# Editing an antibody Fv against a paired amphipathic helix protein

The target is a paired amphipathic helix protein from Trifolieae, possibly a single domain of it.

Target sequence: MKRIYADRPVIDHAYVSEYMHKLKDRFLNAPHVFPSFINIVSSYLHGEKSFDVVIREVGLLFEGNGDDLIDELNNWFSS

Starting Fv, numbered sequentially along each chain: VH: EVQLVESGGGLVQPKGSLKLSCAASGFTLSRRYMNWVRQAPGKGLEWVARITSIYVDYVTYYADSVKDRFTISRDDSQSMLYLQMNNLKTEDTAMYYCVRTTPPYWGQGTSVTVSS VL: DIQMTQSPASLSASVGETVTITCRASGNIYSFVAWFQQKQGKSPQLLVYNTNKLGDGVPSRFSGSGSGTQYSLKINSLQPEDFGSYYCQHNSLSSITFGGGTKLEIK

The predicted pose of the binder on its target:
């Protein structure tokens, strides 16, 4: 099986902190979302899942209540 | 300057077909969940159909009342959303709205009348 | 599937009064509730999203609140232009669910 990733963008701490703040605020009353998001992103950072798989899992996790947050994540990785 | 402009409504006989269109501008259509919502005269709002975004593979969902008769689709290159309505019934008579879910935005609607 | 029960179905109030409209969900909807105003002959217009966030250009006399299964729209100091119908809405992965609506008549 081929590894489907080779290069990953550098993620700085300031960007991650601001995104995590927005995510926590959006899903304040759905507390399961933040831990699940961290688990999904961890799988990407450890090379277990491709970016495409991660985006899809995040999309399903947000259940249509985070289209803008997914756009931001996708645009960030594409730049 | 988001705009959603519906068209294609009209008068049609029972068991007939009609295709509604929604022209979208001011945002990237493929990256948003899109819906059709209808409102029968003097009645409340009823969700009809949904197509998800490119991020979750454009999955479609339908209200039970229209399942197997209506098909939602999109043409992202033309920034168009569609609703193909087949085997129409008088209870499908309504104003049909094109609706973006997040952030919410509603078109002005297009009227469909199903009458013999 | 989540059902939204909106009350009251109709309401009469005077200019300057404060009114509250409620929606109750059949299960936890995680505060993903929006409120819309619809004037006769017009499409619905956003008032509040995510329970308590005001839409752009919406007067501050509108406010939303709630959590879990119970949510409310409050209109302080009613104005003549507030006449119309109000709907709550919940968004999930598969669908949108609307409350049955509240017709607000100003006396």
């Amino acid at each position: 099986m081929k590894r489907i990733y080779a290069d990953r963008p550098v993620i700085d701490h300031a960007y991650v902190s601001e995104y995590m703040h927005k995510l926590k605020d959006r899903f304040l009353n759905a507390p399961h979302v933040f831990p699940s998001f961290i688990n999904i992103v961890s799988s990407y950072l450890h090379g277990e899942k491709s970016f495409d798989v991660v985006i899809r899992e995040v999309g399903l996790l947000f259940e249509g209540n985070g289209d803008d947050l997914i756009d931001e994540l996708n645009n960030w990785f594409s730049s | 300057e988001v705009q959603l402009v519906e068209s294609g409504g009209g008068l049609v006989q029972p068991k007939g077909s009609l295709k509604l269109s929604c022209a979208a501008s001011g945002f990237t259509l493929s990256r948003r969940y899109m819906n059709w919502v209808r409102q029968a005269p003097g009645k409340g709002l009823e969700w009809v159909a949904r197509i998800t975004s490119i991020y979750v593979d454009y999955v479609t969902y339908y209200a039970d009342s229209v399942k197997d008769r209506f098909t939602i689709s999109r043409d992202d290159s033309q920034s168009m959303l569609y609703l193909q309505m087949n085997n129409l019934k008088t209870e499908d008579t309504a104003m049909y709205y094109c609706v973006r879910t997040t952030p919410p935005y509603w078109g002005q609607g297009t009227s469909v009348t199903v009458s013999s | 599937d989540i059902q939204m029960t909106q009350s009251p179905a109709s309401l009469s109030a005077s200019v300057g009064e404060t009114v509250t409209i409620t929606c109750r969900a059949s299960g936890n909807i995680y505060s993903f509730v929006a409120w819309f105003q619809q004037k006769q002959g017009k499409s619905p217009q956003l008032l509040v999203y995510n329970t308590n966030k005001l839409g752009d250009g919406v007067p501050s006399r509108f406010s939303g609140s709630g959590s879990g299964t119970q949510y409310s729209l409050k209109i302080n100091s009613l104005q003549p232009e507030d006449f119309g119908s109000y709907y709550c809405q919940h968004n999930s992965l598969s669908s949108i669910t609307f409350g049955g609506g509240t017709k607000l008549e100003i006396k």

Every structure and binding outcome here comes from computation, not from measurement.

## Mutant 1: VL F32W and VL L93A

The calculation favors VL F32W with VL L93A, and this mutant becomes the parent sequence. In CDR-L1, VL Trp32 keeps the old phenylalanine's packing against target Phe27 and Asn65, and its larger ring also reaches Glu63. In CDR-L3, VL Ala93 still touches Glu63 but loses a backbone hydrogen bond to it. The broader aromatic surface may outweigh that loss, though neither edit is tested alone.

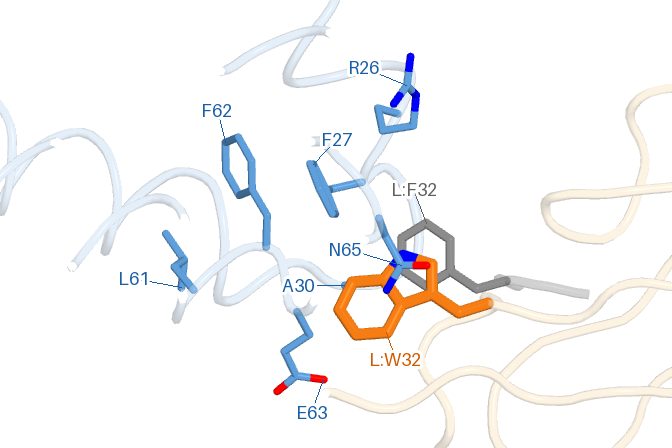
VL F32W near target Phe27, Glu63 and Asn65, with the old side chain gray, the new one orange and target residues blue. Each close-up shows one of several predicted models, with close polar atoms joined by dashes; the text goes by what most predictions agree on, which may be fewer bonds.

## Mutant 2: VH Y33W and VL W32Q

Combining VH Y33W with VL W32Q ranks far worse, so the parent sequence stays. VH Trp33, in CDR-H1, still packs against target Glu63 and Gly64, and trades packing on Asp67 for a backbone hydrogen bond. VL Gln32 retains only Asn65, giving up Phe27 and Glu63. A flexible amide is probably a poor substitute for a wide, flat ring.

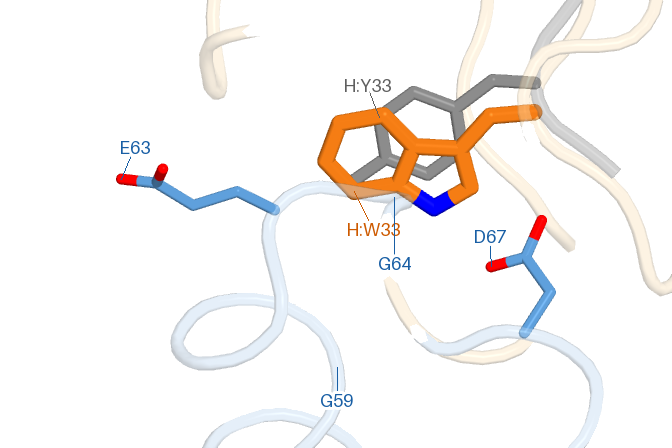
VH Y33W beside target Glu63, Gly64 and Asp67.

## Mutant 3: VH Y33W and VL Y30N

With VH Y33W and VL Y30N, the predicted effect is neutral, and neither edit is kept. VH Trp33 behaves as before. VL Asn30 leaves the tyrosine's spot on target Ala30 and only grazes His32 and Glu63, while VL Asn50 replaces VL Ser31 in hydrogen bonding to target Asn29. Since VH Trp33 is tolerated here, VL W32Q is the likelier cause of the previous drop.

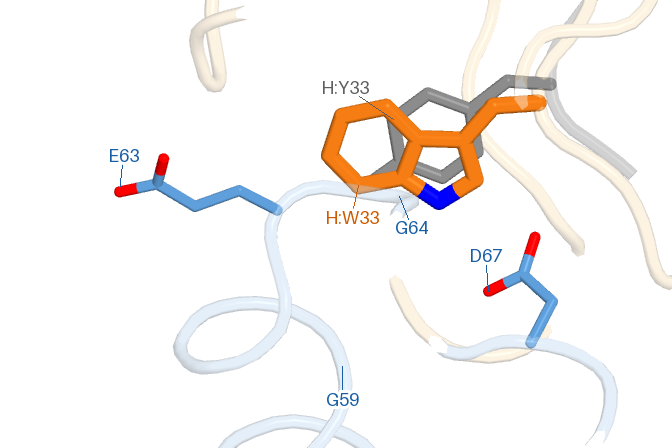
VH Y33W with target Gly59, Glu63, Gly64 and Asp67.

## Mutant 4: VL Y30F and VL S31D

VL Y30F plus VL S31D is expected to be a much weaker binder and is set aside. VL Phe30 keeps target Ala30 and adds Asn29, and VL Asp31 hydrogen bonds to Asn29 just as serine did. The contacts don't explain the drop, although a new negative charge may be unwelcome on this acidic target.

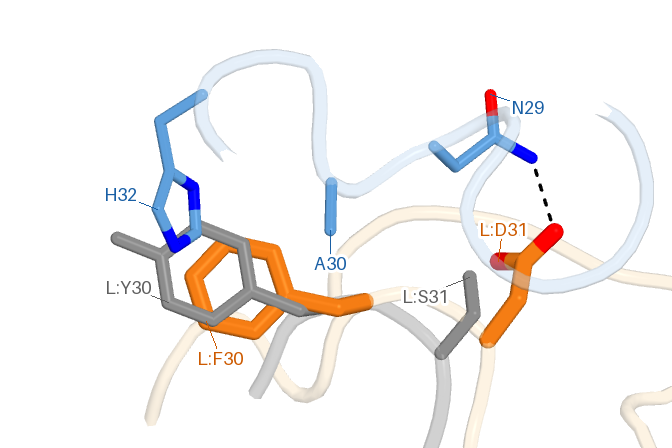
VL Y30F and VL S31D beside target Asn29, Ala30 and His32.

## Mutant 5: VH R32Y and VL S31Y

Together, VH R32Y and VL S31Y are expected to help, giving a new parent sequence. VH Tyr32 exchanges arginine's salt bridge with target Asp71 for a hydrogen bond and lies across Asp67, Asp68 and Asp71. VL Tyr31 reaches beyond Asn29 to Phe27, Glu63 and Asn65, hydrogen bonding to Glu63.

Nearby, VL Asn50 gains a hydrogen bond to target Asp25, while VL Trp32 loses Phe27. Either tyrosine could contribute, since each combines a packing surface with a hydrogen bond donor.

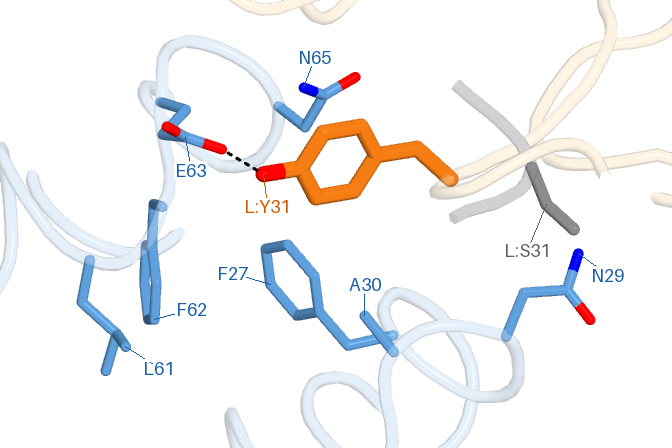
VL S31Y among target Phe27, Asn29, Glu63 and Asn65.

## Mutant 6: VH Y32V and VH T102I

The calculation strongly disfavors VH Y32V with VH T102I, and both are dropped. Of the helical aspartates that tyrosine covered, the short VH Val32 touches only target Asp67. In CDR-H3, VH Ile102 still packs on Asn65 but lacks the hydroxyl that bonded to the Gly64 backbone. Both edits put plain hydrocarbon against polar groups, a plausible source of the penalty.

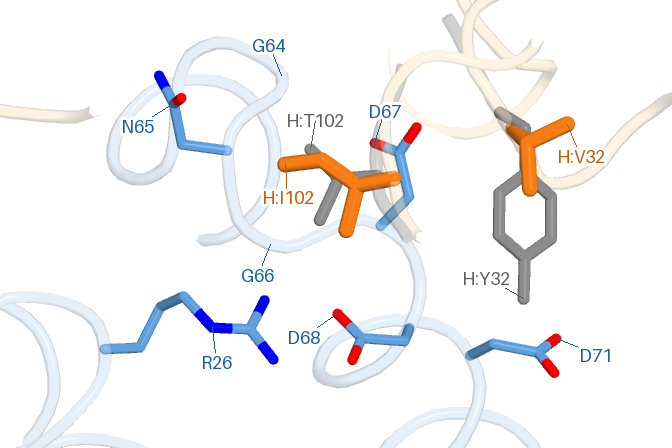
VH Y32V and VH T102I near target Gly64, Asn65, Asp67, Asp68 and Asp71.

## Mutant 7: VH Y32W and VL Y31L

Pairing VH Y32W with VL Y31L ranks worse, leaving the parent sequence in place. VH Trp32 packs on target Asp67 and Asp71 but loses Asp68 and the hydrogen bond to Asp71, which suggests that ring size cannot replace a well-placed hydroxyl. VL Leu31 sits against Leu28 and Asn29, away from tyrosine's Phe27, Glu63 and Asn65 patch.

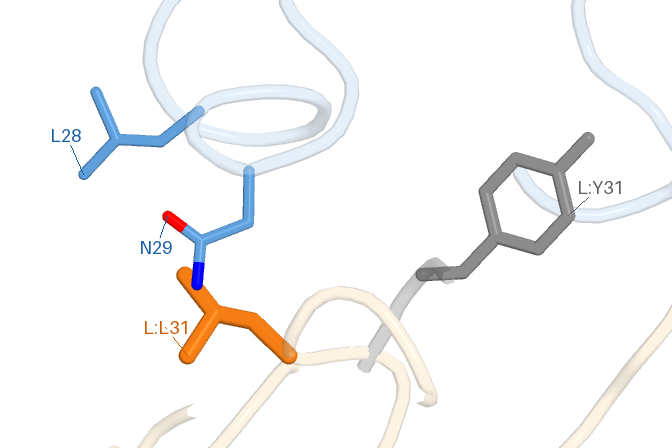
VL Y31L near target Leu28 and Asn29, with the old binder laid onto the new pose.

## Mutant 8: VH Y32W and VL Y31E

For VH Y32W with VL Y31E, the predicted effect is strongly negative, and the pair is discarded. VH Trp32 now covers target Asp67, Asp68 and Asp71, still without the hydrogen bond. VL Glu31 packs on and hydrogen bonds to Asn29 alone. Only VL position 31 differs from mutant 7, so glutamate fares worse than leucine here, perhaps because target Asp25 and Glu63 share its charge.

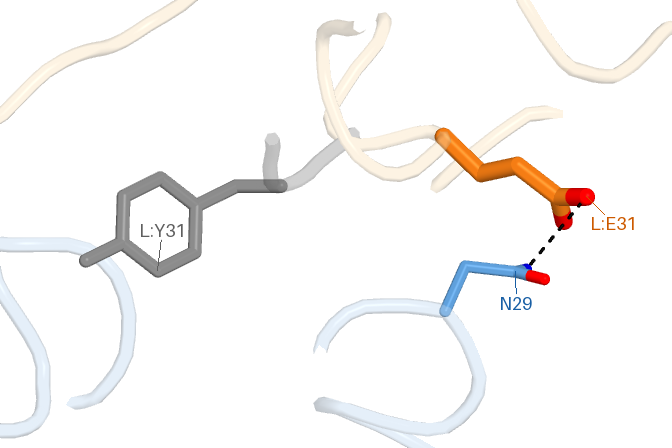
VL Y31E beside target Asn29, with the old binder laid onto the new pose.

## Mutant 9: VH R31K and VH T102S

VH R31K and VH T102S are together expected to hurt, so neither carries forward. VH Lys31 preserves the salt bridge to target Asp71 but loses arginine's packing on Asn74. VH Ser102 swaps the Gly64 hydrogen bond for bonds to Arg26 and the Asn65 backbone. The unedited VH Tyr32 also loses its hold on Asp71, so even conservative edits seem able to unsettle a neighbor.

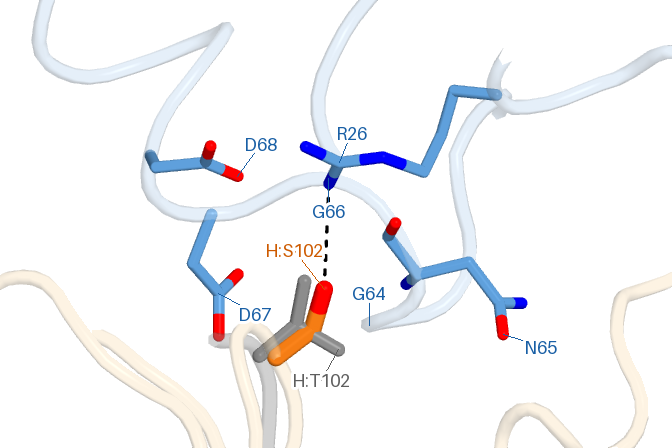
VH T102S near target Arg26, Gly64 and Asn65.

## Mutant 10: VH R31Y and VL Y31K

A mutant carrying VH R31Y and VL Y31K ranks far worse and is not retained. VH Tyr31 touches target Asp71 but cannot form a salt bridge, and VL Lys31 is left with only Asn29. Losing the ion pair may be costly. Positive charge at VL position 31 also finds no acidic partner, despite the target's many carboxylates.

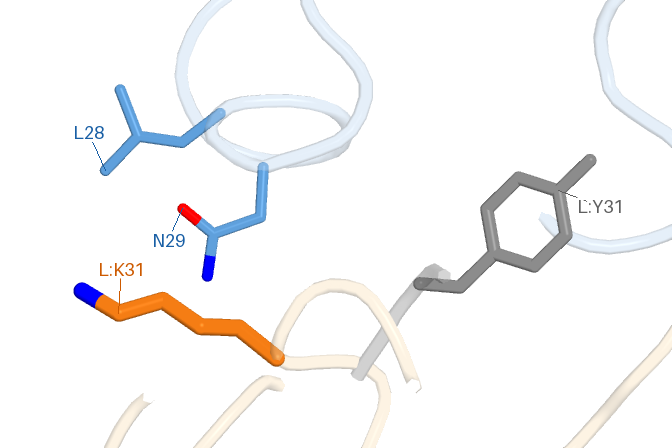
VL Y31K near target Leu28 and Asn29, with the old binder laid onto the new pose.

## Mutant 11: VH Y33R and VL I29N

VH Y33R with VL I29N is heavily disfavored by the calculation, and the parent sequence stands. VH Arg33 adds hydrogen bonds to target Asn65 and the backbone of Glu63 and Gly64, though it stops packing on Glu63. VL position 29 hardly meets the target with either side chain. Those new bonds may not repay the cost of stripping water from arginine, or removing isoleucine may loosen CDR-L1 from within.

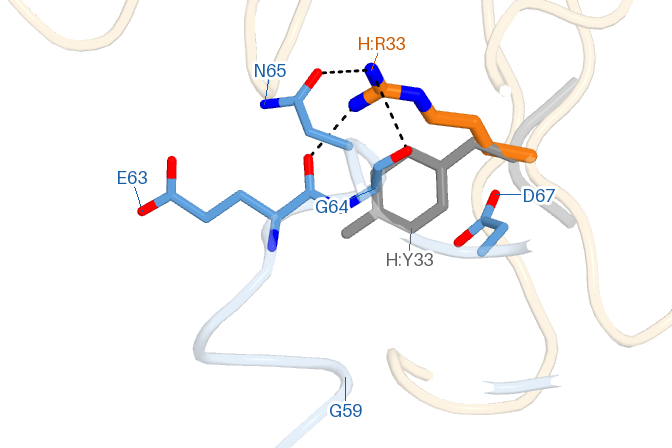
VH Y33R against target Glu63, Gly64, Asn65 and Asp67.

## Mutant 12: VL N50E and VL N91L

Making VL N50E and VL N91L is expected to give a far weaker binder, so both asparagines stay. In CDR-L2, VL Glu50 gains a salt bridge to target Arg26, but its former hydrogen bond partner, Asp25, is now a nearby like charge. VL Leu91 packs on Asn65 without the old hydrogen bond. Neutral amides appear better suited to these polar partners.

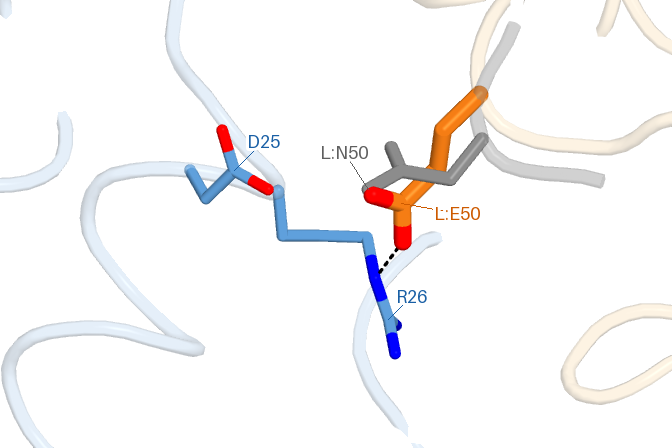
VL N50E near target Asp25 and Arg26.

## Mutant 13: VH Y55M and VH V56G

The CDR-H2 edits VH Y55M and VH V56G rank much worse and are left behind. VH Met55 keeps target Ile55 and Ile70 but loses tyrosine's hydrogen bond to Asn74. VH Gly56 makes no lasting contact where valine rested on Gly59 and Leu60. Uncovering that hydrophobic patch probably costs something, and glycine may also make the loop floppier.

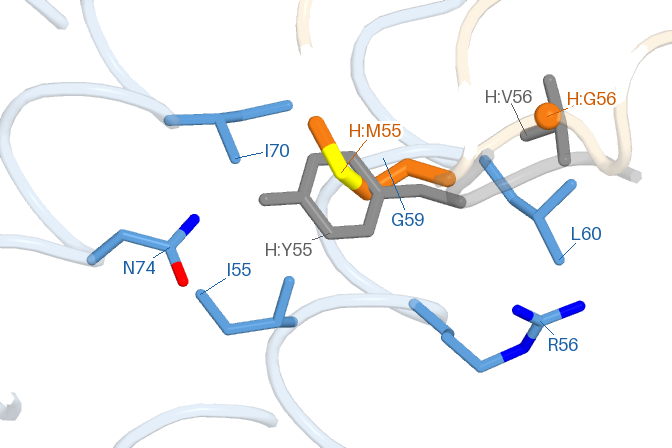
VH Y55M and VH V56G facing target Ile55, Gly59, Leu60, Ile70 and Asn74.

## Mutant 14: VH Y55F and VL Y31G

The predicted effect of VH Y55F with VL Y31G is positive, and both enter the parent sequence. VH Phe55 stays on target Ile55 and Ile70 and now packs against Asn74 instead of hydrogen bonding to it. VL Gly31 merely brushes Asn29, while VL Trp32 regains Phe27.

The two VL rings may have been competing for one patch. Freeing it cannot be the whole story, however, because VL Trp32 also regains Phe27 in mutant 8.

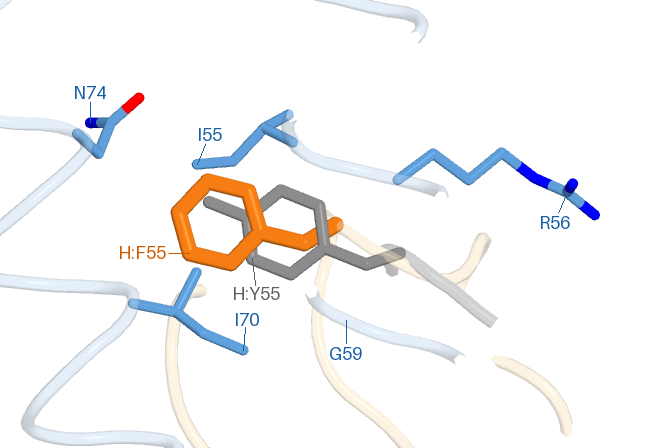
VH Y55F against target Ile55, Ile70 and Asn74.

## Mutant 15: VH Y32R and VL A93L

Restoring starting residues through VH Y32R and VL A93L ranks worse, and the parent sequence is unchanged. VH Arg32 recovers its salt bridge to target Asp71 but loses Asp67. VL Leu93 regains the backbone hydrogen bond to Glu63 and adds Gly64. Elsewhere, VH Val56 comes off Gly59 and Leu60, so the polar gains may come at the expense of hydrophobic packing.

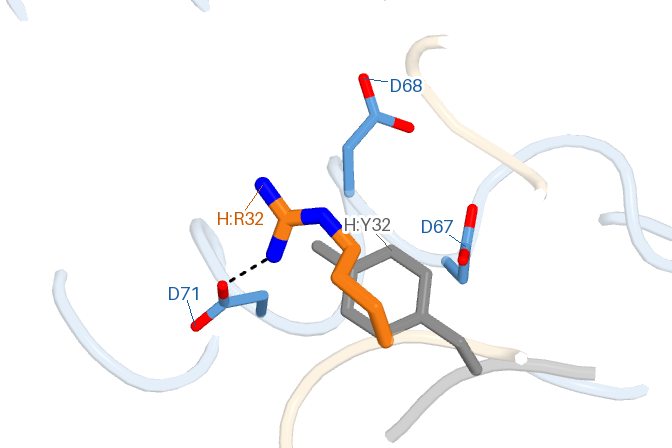
VH Y32R beside target Asp67, Asp68 and Asp71.

## What the predictions favor

Mutant 14 is the best design overall and ranks far better than the start, with a confidently predicted interface. It carries VH R32Y and Y55F, and VL S31G, F32W and L93A.

Final sequence: VH: EVQLVESGGGLVQPKGSLKLSCAASGFTLSRYYMNWVRQAPGKGLEWVARITSIFVDYVTYYADSVKDRFTISRDDSQSMLYLQMNNLKTEDTAMYYCVRTTPPYWGQGTSVTVSS VL: DIQMTQSPASLSASVGETVTITCRASGNIYGWVAWFQQKQGKSPQLLVYNTNKLGDGVPSRFSGSGSGTQYSLKINSLQPEDFGSYYCQHNSASSITFGGGTKLEIK

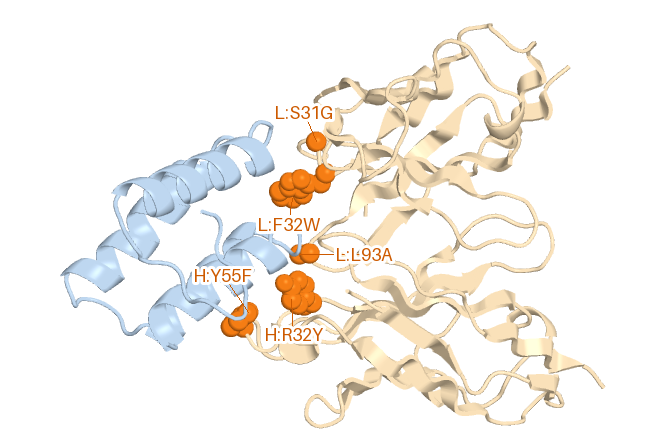
The final complex, with the target pale blue, the binder pale orange and side chains that differ from the start as orange spheres.

Because the edits come in pairs, preferences at single positions are inferences. The predictions favor hydrophobic cover in two places: VL Trp32 over target Phe27, Glu63 and Asn65, and VH Phe55 and Val56 over target Ile55, Ile70, Gly59 and Leu60. Along the acidic helix, they favor VH Arg31 pairing with target Asp71, a tyrosine at VH 32 spanning Asp67 to Asp71, and an aromatic ring at VH 33.

Around target Gly64, Asn65 and Arg26, neutral hydrogen bonding side chains fare best: VH Thr102, VL Asn91 and VL Asn50. VH Asp57 and VL Lys53, never edited, form modelled salt bridges with target Arg56 and Asp25. Small residues suffice at VL 31 and VL 93.

The predictions argue against charge of either sign at VL 31, an acid beside target Asp25, hydrocarbons in place of the central hydrogen bond donors, and trimming VL Trp32 or VH Val56.